# Mutating a minibinder against a metallo-beta-lactamase domain-containing protein

The binder covers a surface of helices, strands and connecting loops on its target, a fungal metallo-beta-lactamase domain-containing protein. Aromatic and aliphatic side chains lie among charged ones here, beside an exposed strand edge.

Target sequence: MSVLPPSCMPDGSKLWILDLGSLDTDASGVLYGANVFPAHLPPQQHERRSLVMFAALIQQPSVGLILFDTGSCEDAIANWDHGMTECMPRVWRKETNSLPAAIEATGAGSIKDVKRVILSHLHFDHAGGLEHFLDKETKGLTPNTDVEIWVHEAEFKNAFWAAATGIEPSLYSKHYLDISRLKWRTFADDHFQIFPGITLHRCPGHTDGSVVMELQMQHSGTSVLTADLFHVKENYEDGRPAGRLMRDYNAWWRSRLFVKNLVERKGARVLLGHEPSYSKAFKESPEYLE

Starting binder, 84 residues: MRRLRFSNLFDKEQFLIMFIYWLKLRGKISEEEFEKFKKRIFEYFRENPNSNSEEVYEFLKSLFGDDFEDFFEEFIELLGEIRF

Predicted complex (target, then binder):
């Protein structure tokens, strides 16, 4: 039995967007048809895209610190599939882009104060920072922690299946897919109001269980954090699908219509998964929206 | 008996794959053993797609003998706490 949270965050709530470094990628990963050239041309230089890894830190009086996404791990060489470090090199500085450092820069607290973590999906550049929440002392029963890790059931199932079977080996990392050392919580609803003024919408396309976060704030109004439903502005603005980083084009198309309608109806500001030009509608730490 | 039930989070085949993956993470089986059990589980469900929970449990006993039951019950309890 559940009681729905209030539809708007309580007064005094704050939102920070965290810059957790970037990935350099071939444009064909995020733009369908990019780097496809006429057959008669000599070999062409491929276009690259820089993909900033975002997370959000939310402080609200009724819950405390809530984190949406976690970025990548600290030691990419140790934890990423070998080919990933060469094909998507990271631009990342521990002092500014690590999850602990980015949280400190907000002035809201430290990573140890974060008790609620929500994952848009479980790819390595969104879930890699889960390493900071591992229960290092568990003997293998249940995790001994009060930090909850929330993710859609469909995403949980797919990510752990991928880890166990070896399918999609570059997108998921075993270092954070630890059933017994993280306190996982899953929900099955397509529209889930998880905390006051915070609603998660399952918007499949990039992955089956990817979620978009809708935030209702008293002074700033509605914000929509799309994660990788839209990597870059062309996905959102032009309806151009991602290339390699897309699992279901039909679901994606429907999800895009849903989110575009949501944004229009609410007059929302939008943050795309990896598009720095959309982050300008938000503040830079330690400044926040309220 | 509650410890014979499977989690609603996974279907039976998925559940067994997740169980042996969890055993590997806990150091209870090697990577080589994990791969062998994984192949056996996939083969079992291709040959027995309509197996009920009791039949699957007996199959699991054939893989591990009797020593797995405490871990199996622990895993069920763990999964029961995950789902909201």
């Amino acid at each position: 039995m559940s009681v729905l949270p209030p539809s708007c965050m309580p007064d005094g709530s704050k939102l920070w967007i965290l810059d957790l470094g970037s990935l350099d990628t071939d444009a064909s990963g995020v733009l369908y048809g990019a780097n496809v050239f006429p057959a008669h041309l000599p070999p062409q230089q491929h276009e690259r895209r820089s993909l900033v890894m975002f997370a959000a830190l939310i402080q609200q009086p009724s819950v405390g610190l809530i984190l949406f996404d976690t970025g990548s791990c600290e030691d990419a060489i140790a934890n990423w599939d070998h080919g990933m470090t060469e094909c998507m090199p990271r631009v990342w500085r521990k002092e500014t882009n690590s999850l602990p450092a980015a949280i400190e820069a907000t002035g809201a607290g430290s990573i140890k104060d974060v008790k609620r973590v929500i994952l848009s999906h479980l790819h390595f550049d969104h879930a890699g920072g889960l390493e900071h929440f591992l229960d290092k002392e568990t003997k293998g029963l249940t995790p001994n922690t009060d930090v909850e890790i929330w993710v859609h059931e469909a995403e949980f199932k797919n990510a752990f299946w991928a880890a166990a079977t070896g399918i999609e080996p570059s997108l998921y990392s075993k270092h954070y897919l630890d059933i017994s050392r993280l306190k996982w919580r899953t929900f099955a609803d397509d529209h889930f109001q998880i905390f006051p003024g915070i609603t998660l919408h399952r918007c499949p396309g990039h992955t089956d269980g990817s979620v978009v976060m809708e935030l209702q704030m008293q002074h700033s109004g509605t914000s929509v954090l799309t994660a990788d439903l839209f990597h870059v502005k062309e996905n959102y603005e032009d309806g151009r699908p991602a290339g390699r980083l897309m699992r279901d084009y039909n679901a994606w198309w429907r999800s895009r219509l849903f989110v575009k309608n949501l944004v229009e109806r609410k007059g929302a500001r939008v943050l795309l998964g990896h598009e720095p030009s959309y982050s300008k509608a938000f503040k830079e730490s330690p400044e926040y929206l309220e | 008996m509650r410890r014979l039930r499977f989690s609603n989070l996974f279907d039976k085949e998925q559940f067994l794959i997740m169980f042996i993956y969890w055993l590997k993470l806990r150091g209870k089986i090697s990577e080589e053993e994990f791969e062998k059990f994984k192949k056996r589980i996939f083969e079992y469900f291709r040959e027995n797609p309509n197996s009920n929970s009791e039949e699957v449990y007996e199959f699991l006993k054939s893989l591990f003998g009797d020593d797995f039951e405490d871990f199996f019950e622990e895993f069920i309890e763990l999964l029961g706490e995950i789902r909201f």

At the start, binder helix 1 lies across target F160, W161, A163 and A164. Helix 4 covers target L141 and I179, and the binder's C-terminal tail pairs with the backbone of target T186. All structures and binding changes here are computed, not measured. Each variant is compared with its parent, the best design so far.

## 1. Y21F/R83K

The Y21F/R83K variant underperforms the parent in predicted binding. Without its hydroxyl, the helix 1 ring at position 21 still meets target A163 and A164 but leaves F160. In the tail, K83 only grazes target E153, where arginine forms a salt bridge. Either mutation could be responsible, and neither is kept.

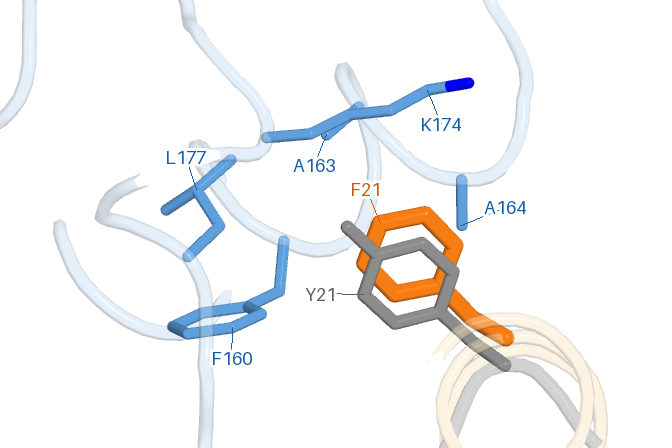
Y21F, with the old side chain in gray, the new one in orange, and target F160, A163, A164, K174 and L177 in blue. Only one of the repeated predictions is pictured each time, with dashes for its possible hydrogen bonds; a bond that most other predictions lack is treated as absent in the text.

## 2. L79F

Predicted affinity following L79F turns out lower. The helix 4 leucine has no stable target contact, whereas phenylalanine reaches target F156 and I179. Helix 1 gains contacts too, but binder L9 and F10 lose target F156, and binder E74 loses target L141. The ring may fit only by shifting the binder. L79 stays.

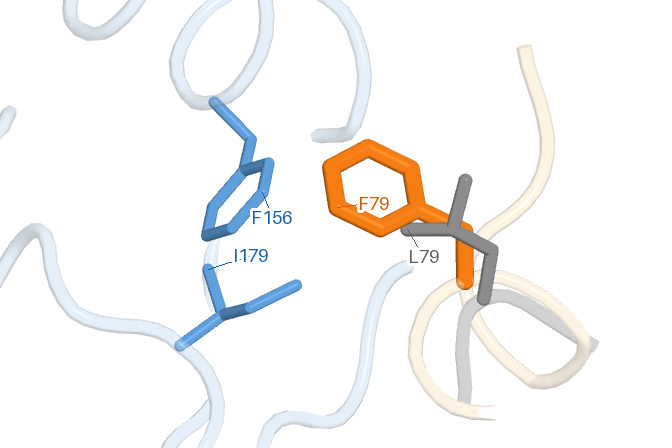
L79F beside target F156 and I179.

## 3. F84L

In the model, F84L appears to compromise binding. The binder's last residue still touches target W150 and F192 and keeps its backbone hydrogen bond to T186. A smaller side chain may bury less surface, but the contacts themselves do not explain the decline. F84 stays.

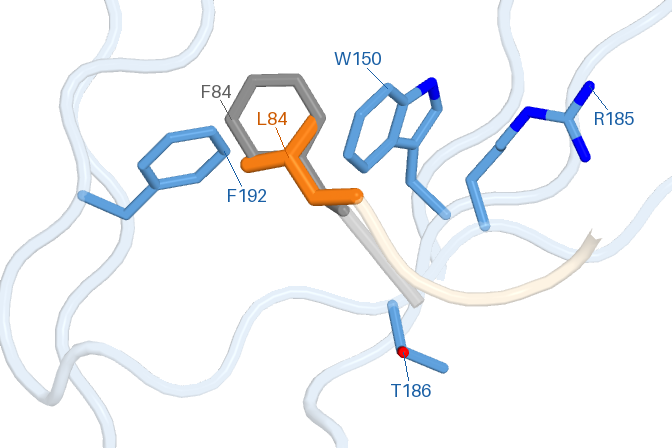
F84L with target W150, R185, T186 and F192.

## 4. L78E

The L78E variant's predicted binding falls far below the parent's. On helix 4, glutamate keeps leucine's contact with target I179 and adds S180, while binder I82 no longer rests against target T186. The likely cost is stripping water from a carboxylate to hold it against a hydrophobic side chain. The mutation is dropped.

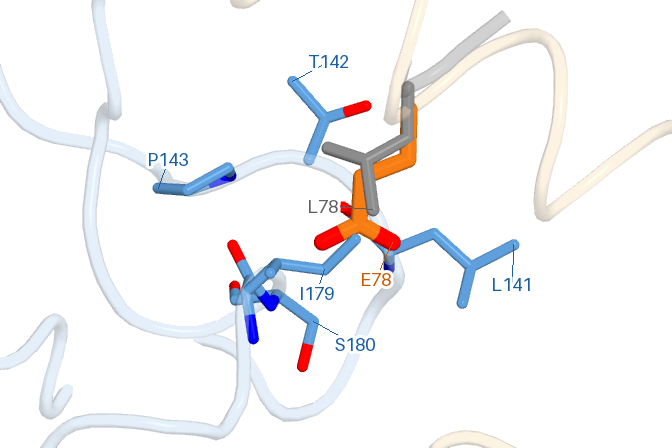
L78E among target L141, T142, P143, I179 and S180.

## 5. E74I/F75W

Computed affinity after E74I/F75W is much lower. In the parent, these helix 4 positions touch target L141 and I179, respectively. The variant cannot be placed reliably on the target, so its contacts are unknown. Crowding by tryptophan and loss of the polar glutamate are both possible causes. Neither mutation is kept.

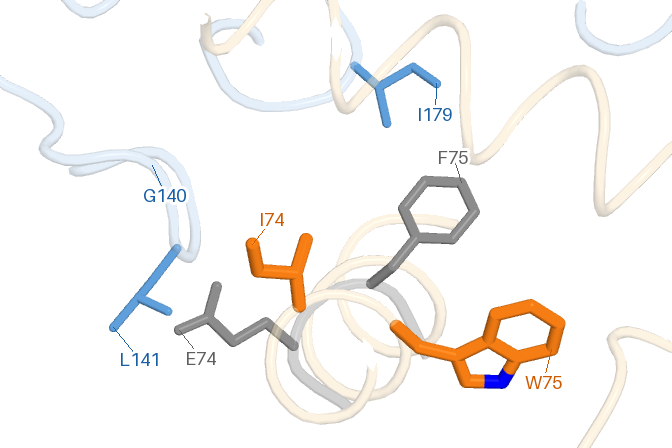
E74I/F75W laid onto the parent's pose, near target G140, L141 and I179.

## 6. Q14W/K24R

By prediction, Q14W/K24R appears to boost binding. On helix 1, Q14 touches only target W161, while tryptophan spreads across F156, K157 and W161 and hydrogen-bonds to the K157 backbone. Binder K24 sits near the like charge of target K174, whereas R24 has no lasting target contact. Nearby, binder D11 gains a salt bridge to target K157 as binder L9 disengages.

Better aromatic burial and reduced repulsion could both contribute, and their effects are not separated. This variant becomes the parent.

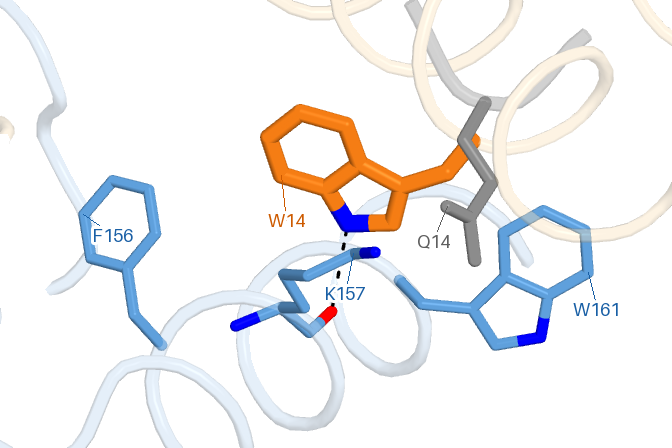
Q14W beside target F156, K157 and W161.

## 7. R83Q

The R83Q variant parallels the parent in modelled binding. Glutamine gives up the tail's salt bridge to target E153 and only brushes E153 and T186. The bridge therefore seems to add little, perhaps because water competes for both charges. The parent keeps R83.

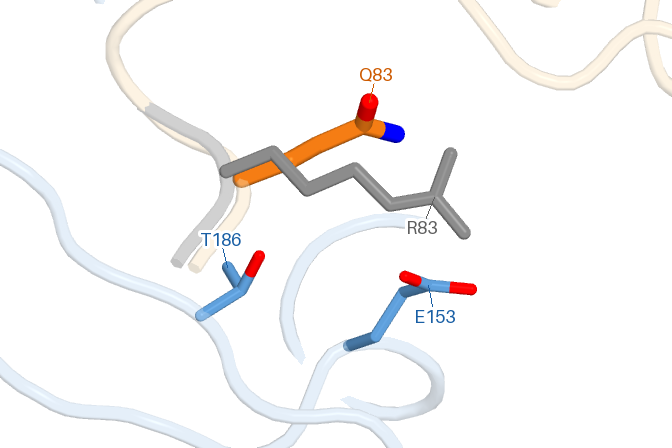
R83Q with target E153 and T186.

## 8. L25F

Expected affinity following L25F comes out lower. The helix 1 leucine lightly touches target L177, while phenylalanine lies against D178. An acidic loop residue is plausibly a poor partner for a bulky nonpolar ring. L25 stays.

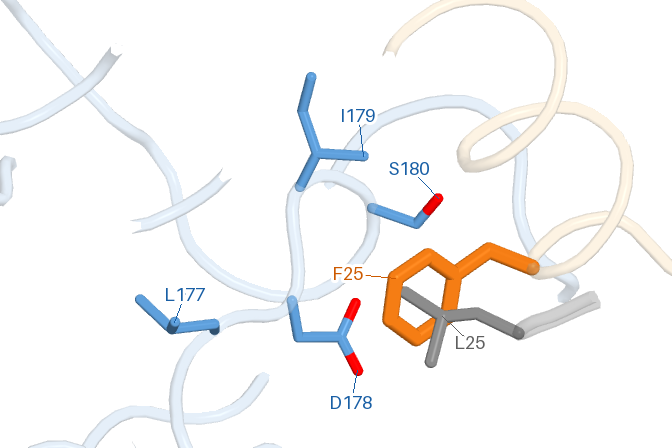
L25F near target L177, D178, I179 and S180.

## 9. E13W/K38S

In the calculation, E13W/K38S appears to weaken binding. On helix 1, W13 contacts target W161, as glutamate already does. On helix 2, the short serine loses lysine's hydrogen bond to the backbone of target A164, and binder F42 parts from target W161. These losses may outweigh anything the indole adds, though neither mutation is tested alone. Both are dropped.

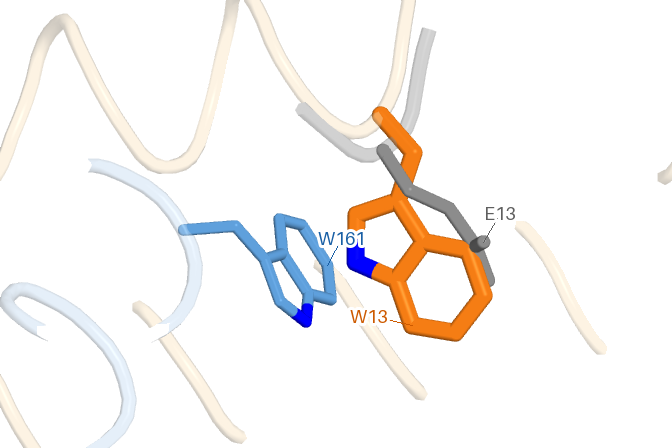
E13W next to target W161.

## 10. W22Q

The W22Q variant outperforms the parent in predicted binding. Tryptophan on helix 1 leans against target I179. Glutamine preserves that contact and adds hydrogen bonds to the backbone of target L177 and I179. Binder Y21 and L25 also settle against target L177, although binder I82 loses target F156 and I179.

The slimmer amide probably satisfies backbone groups that the indole does not, and may let the helix sit closer. W22Q is carried forward in the new parent.

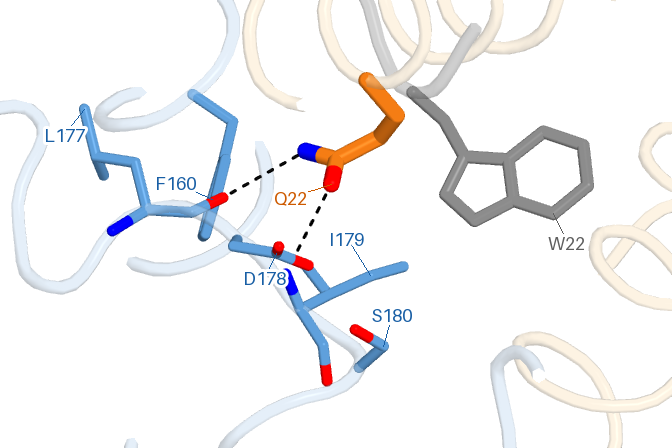
W22Q with target F160, L177, D178, I179 and S180.

## 11. L9I/E81N

Modelled affinity following L9I/E81N is about unchanged. Neither side chain at binder loop position 9 holds a target contact. On helix 4, E81 skims target R185, whereas asparagine hydrogen-bonds to target T142 and the L141 backbone, and through its own backbone to R185. Meanwhile binder R26 loses its bonds to target D178 and S180, so gains and losses may cancel. The parent stands.

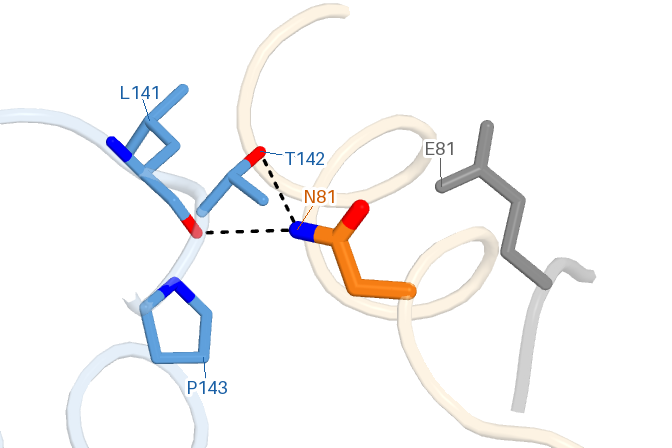
E81N near target L141, T142 and P143, with the parent laid onto the variant's pose.

## 12. R26K

In the model, R26K appears to be neutral. Lysine at this helix 1 position reproduces arginine's salt bridge to target D178 and hydrogen bond to S180, and also touches L141. Either long, positive side chain seems to serve. R26 stays.

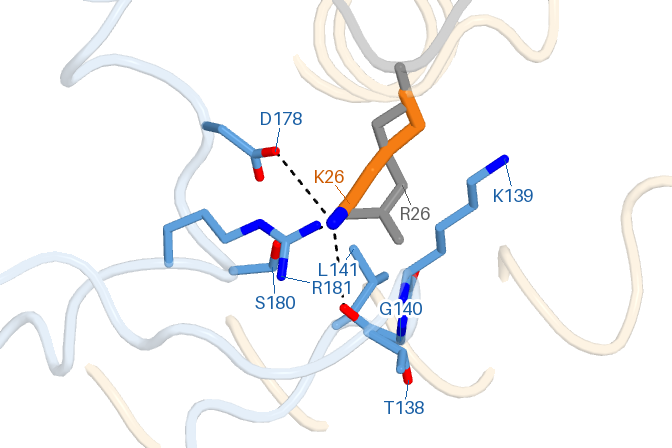
R26K among target residues including L141, D178 and S180.

## 13. I82Y

The I82Y variant's computed binding falls short of the parent's. Isoleucine in the tail nestles against target W184, R185 and T186, pairing backbone to backbone with T186. Tyrosine keeps W184 and a hydrogen bond to T186, and adds bonds to the backbone of target I179 and L182. However, the backbone pairing is lost, suggesting that the longer side chain pulls the tail away from the strand. I82 stays.

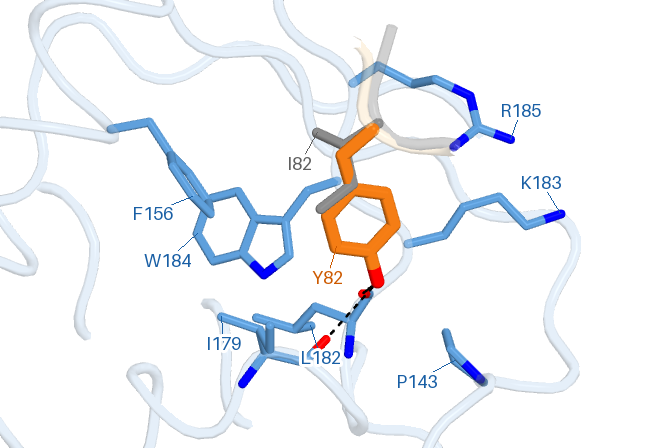
I82Y with target residues including I179, L182, W184 and R185.

## 14. N8K

Predicted affinity after N8K turns out essentially unchanged. Neither asparagine nor lysine at this binder loop position steadily engages the target, so the added charge presumably has no partner there. The mutation is not kept.

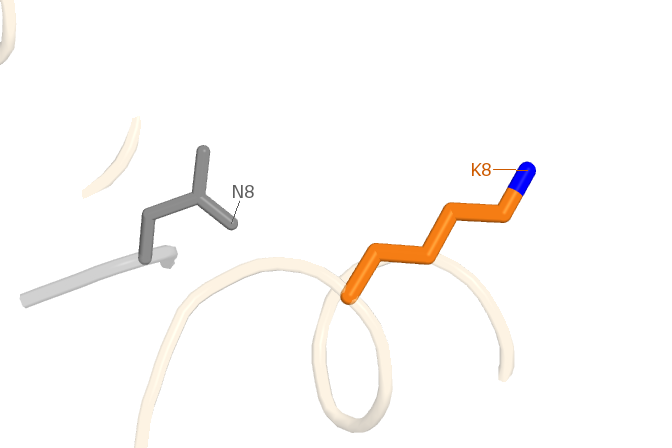
N8K, with the parent laid onto the variant's pose and no target residue close enough to draw.

## The best design

The best design comes from variant 10 and carries Q14W/W22Q/K24R. Its predicted binding is far better than the starting binder's, and its interface is modelled with confidence.

Final sequence: MRRLRFSNLFDKEWFLIMFIYQLRLRGKISEEEFEKFKKRIFEYFRENPNSNSEEVYEFLKSLFGDDFEDFFEEFIELLGEIRF

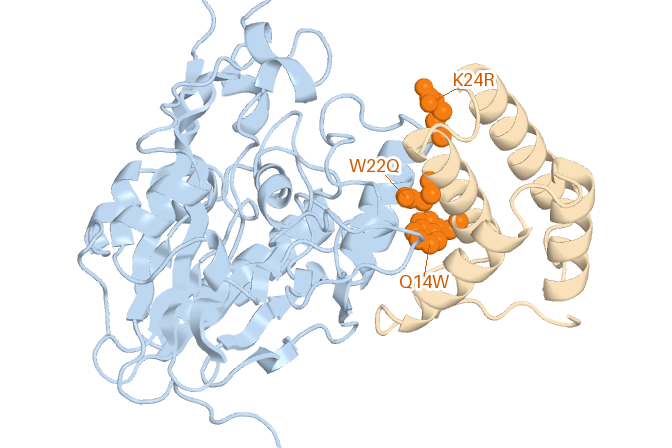
The final complex, with the target in pale blue, the binder in pale orange and the Q14W/W22Q/K24R side chains as orange spheres.

## What this target wants from a binder

The predictions favor nonpolar cover over the target's F156, F160, W161 and A164, supplied by binder W14, I17, M18 and Y21 with support from F34 and F42. The benefit of W14 is seen only together with R24.

Around target L177 to S180, they favor mixed chemistry: an amide at binder position 22 to bond with the backbone, arginine or lysine at 26 facing target D178, and hydrophobic L78 against target I179. In the binder's tail, they favor I82 paired with target T186 and phenylalanine over leucine at 84, although that ring ends up against target F156 instead of W150 and F192. Binder position 8 tolerates lysine, and 83 tolerates glutamine.

The predictions argue most strongly against a negative charge at binder position 78 and against the E74I/F75W pair. They also disfavor the aromatic replacements tried at 25, 79 and 82, along with Y21F/R83K and E13W/K38S. A larger side chain that reaches new target residues can still lower predicted binding, so what it displaces deserves equal attention.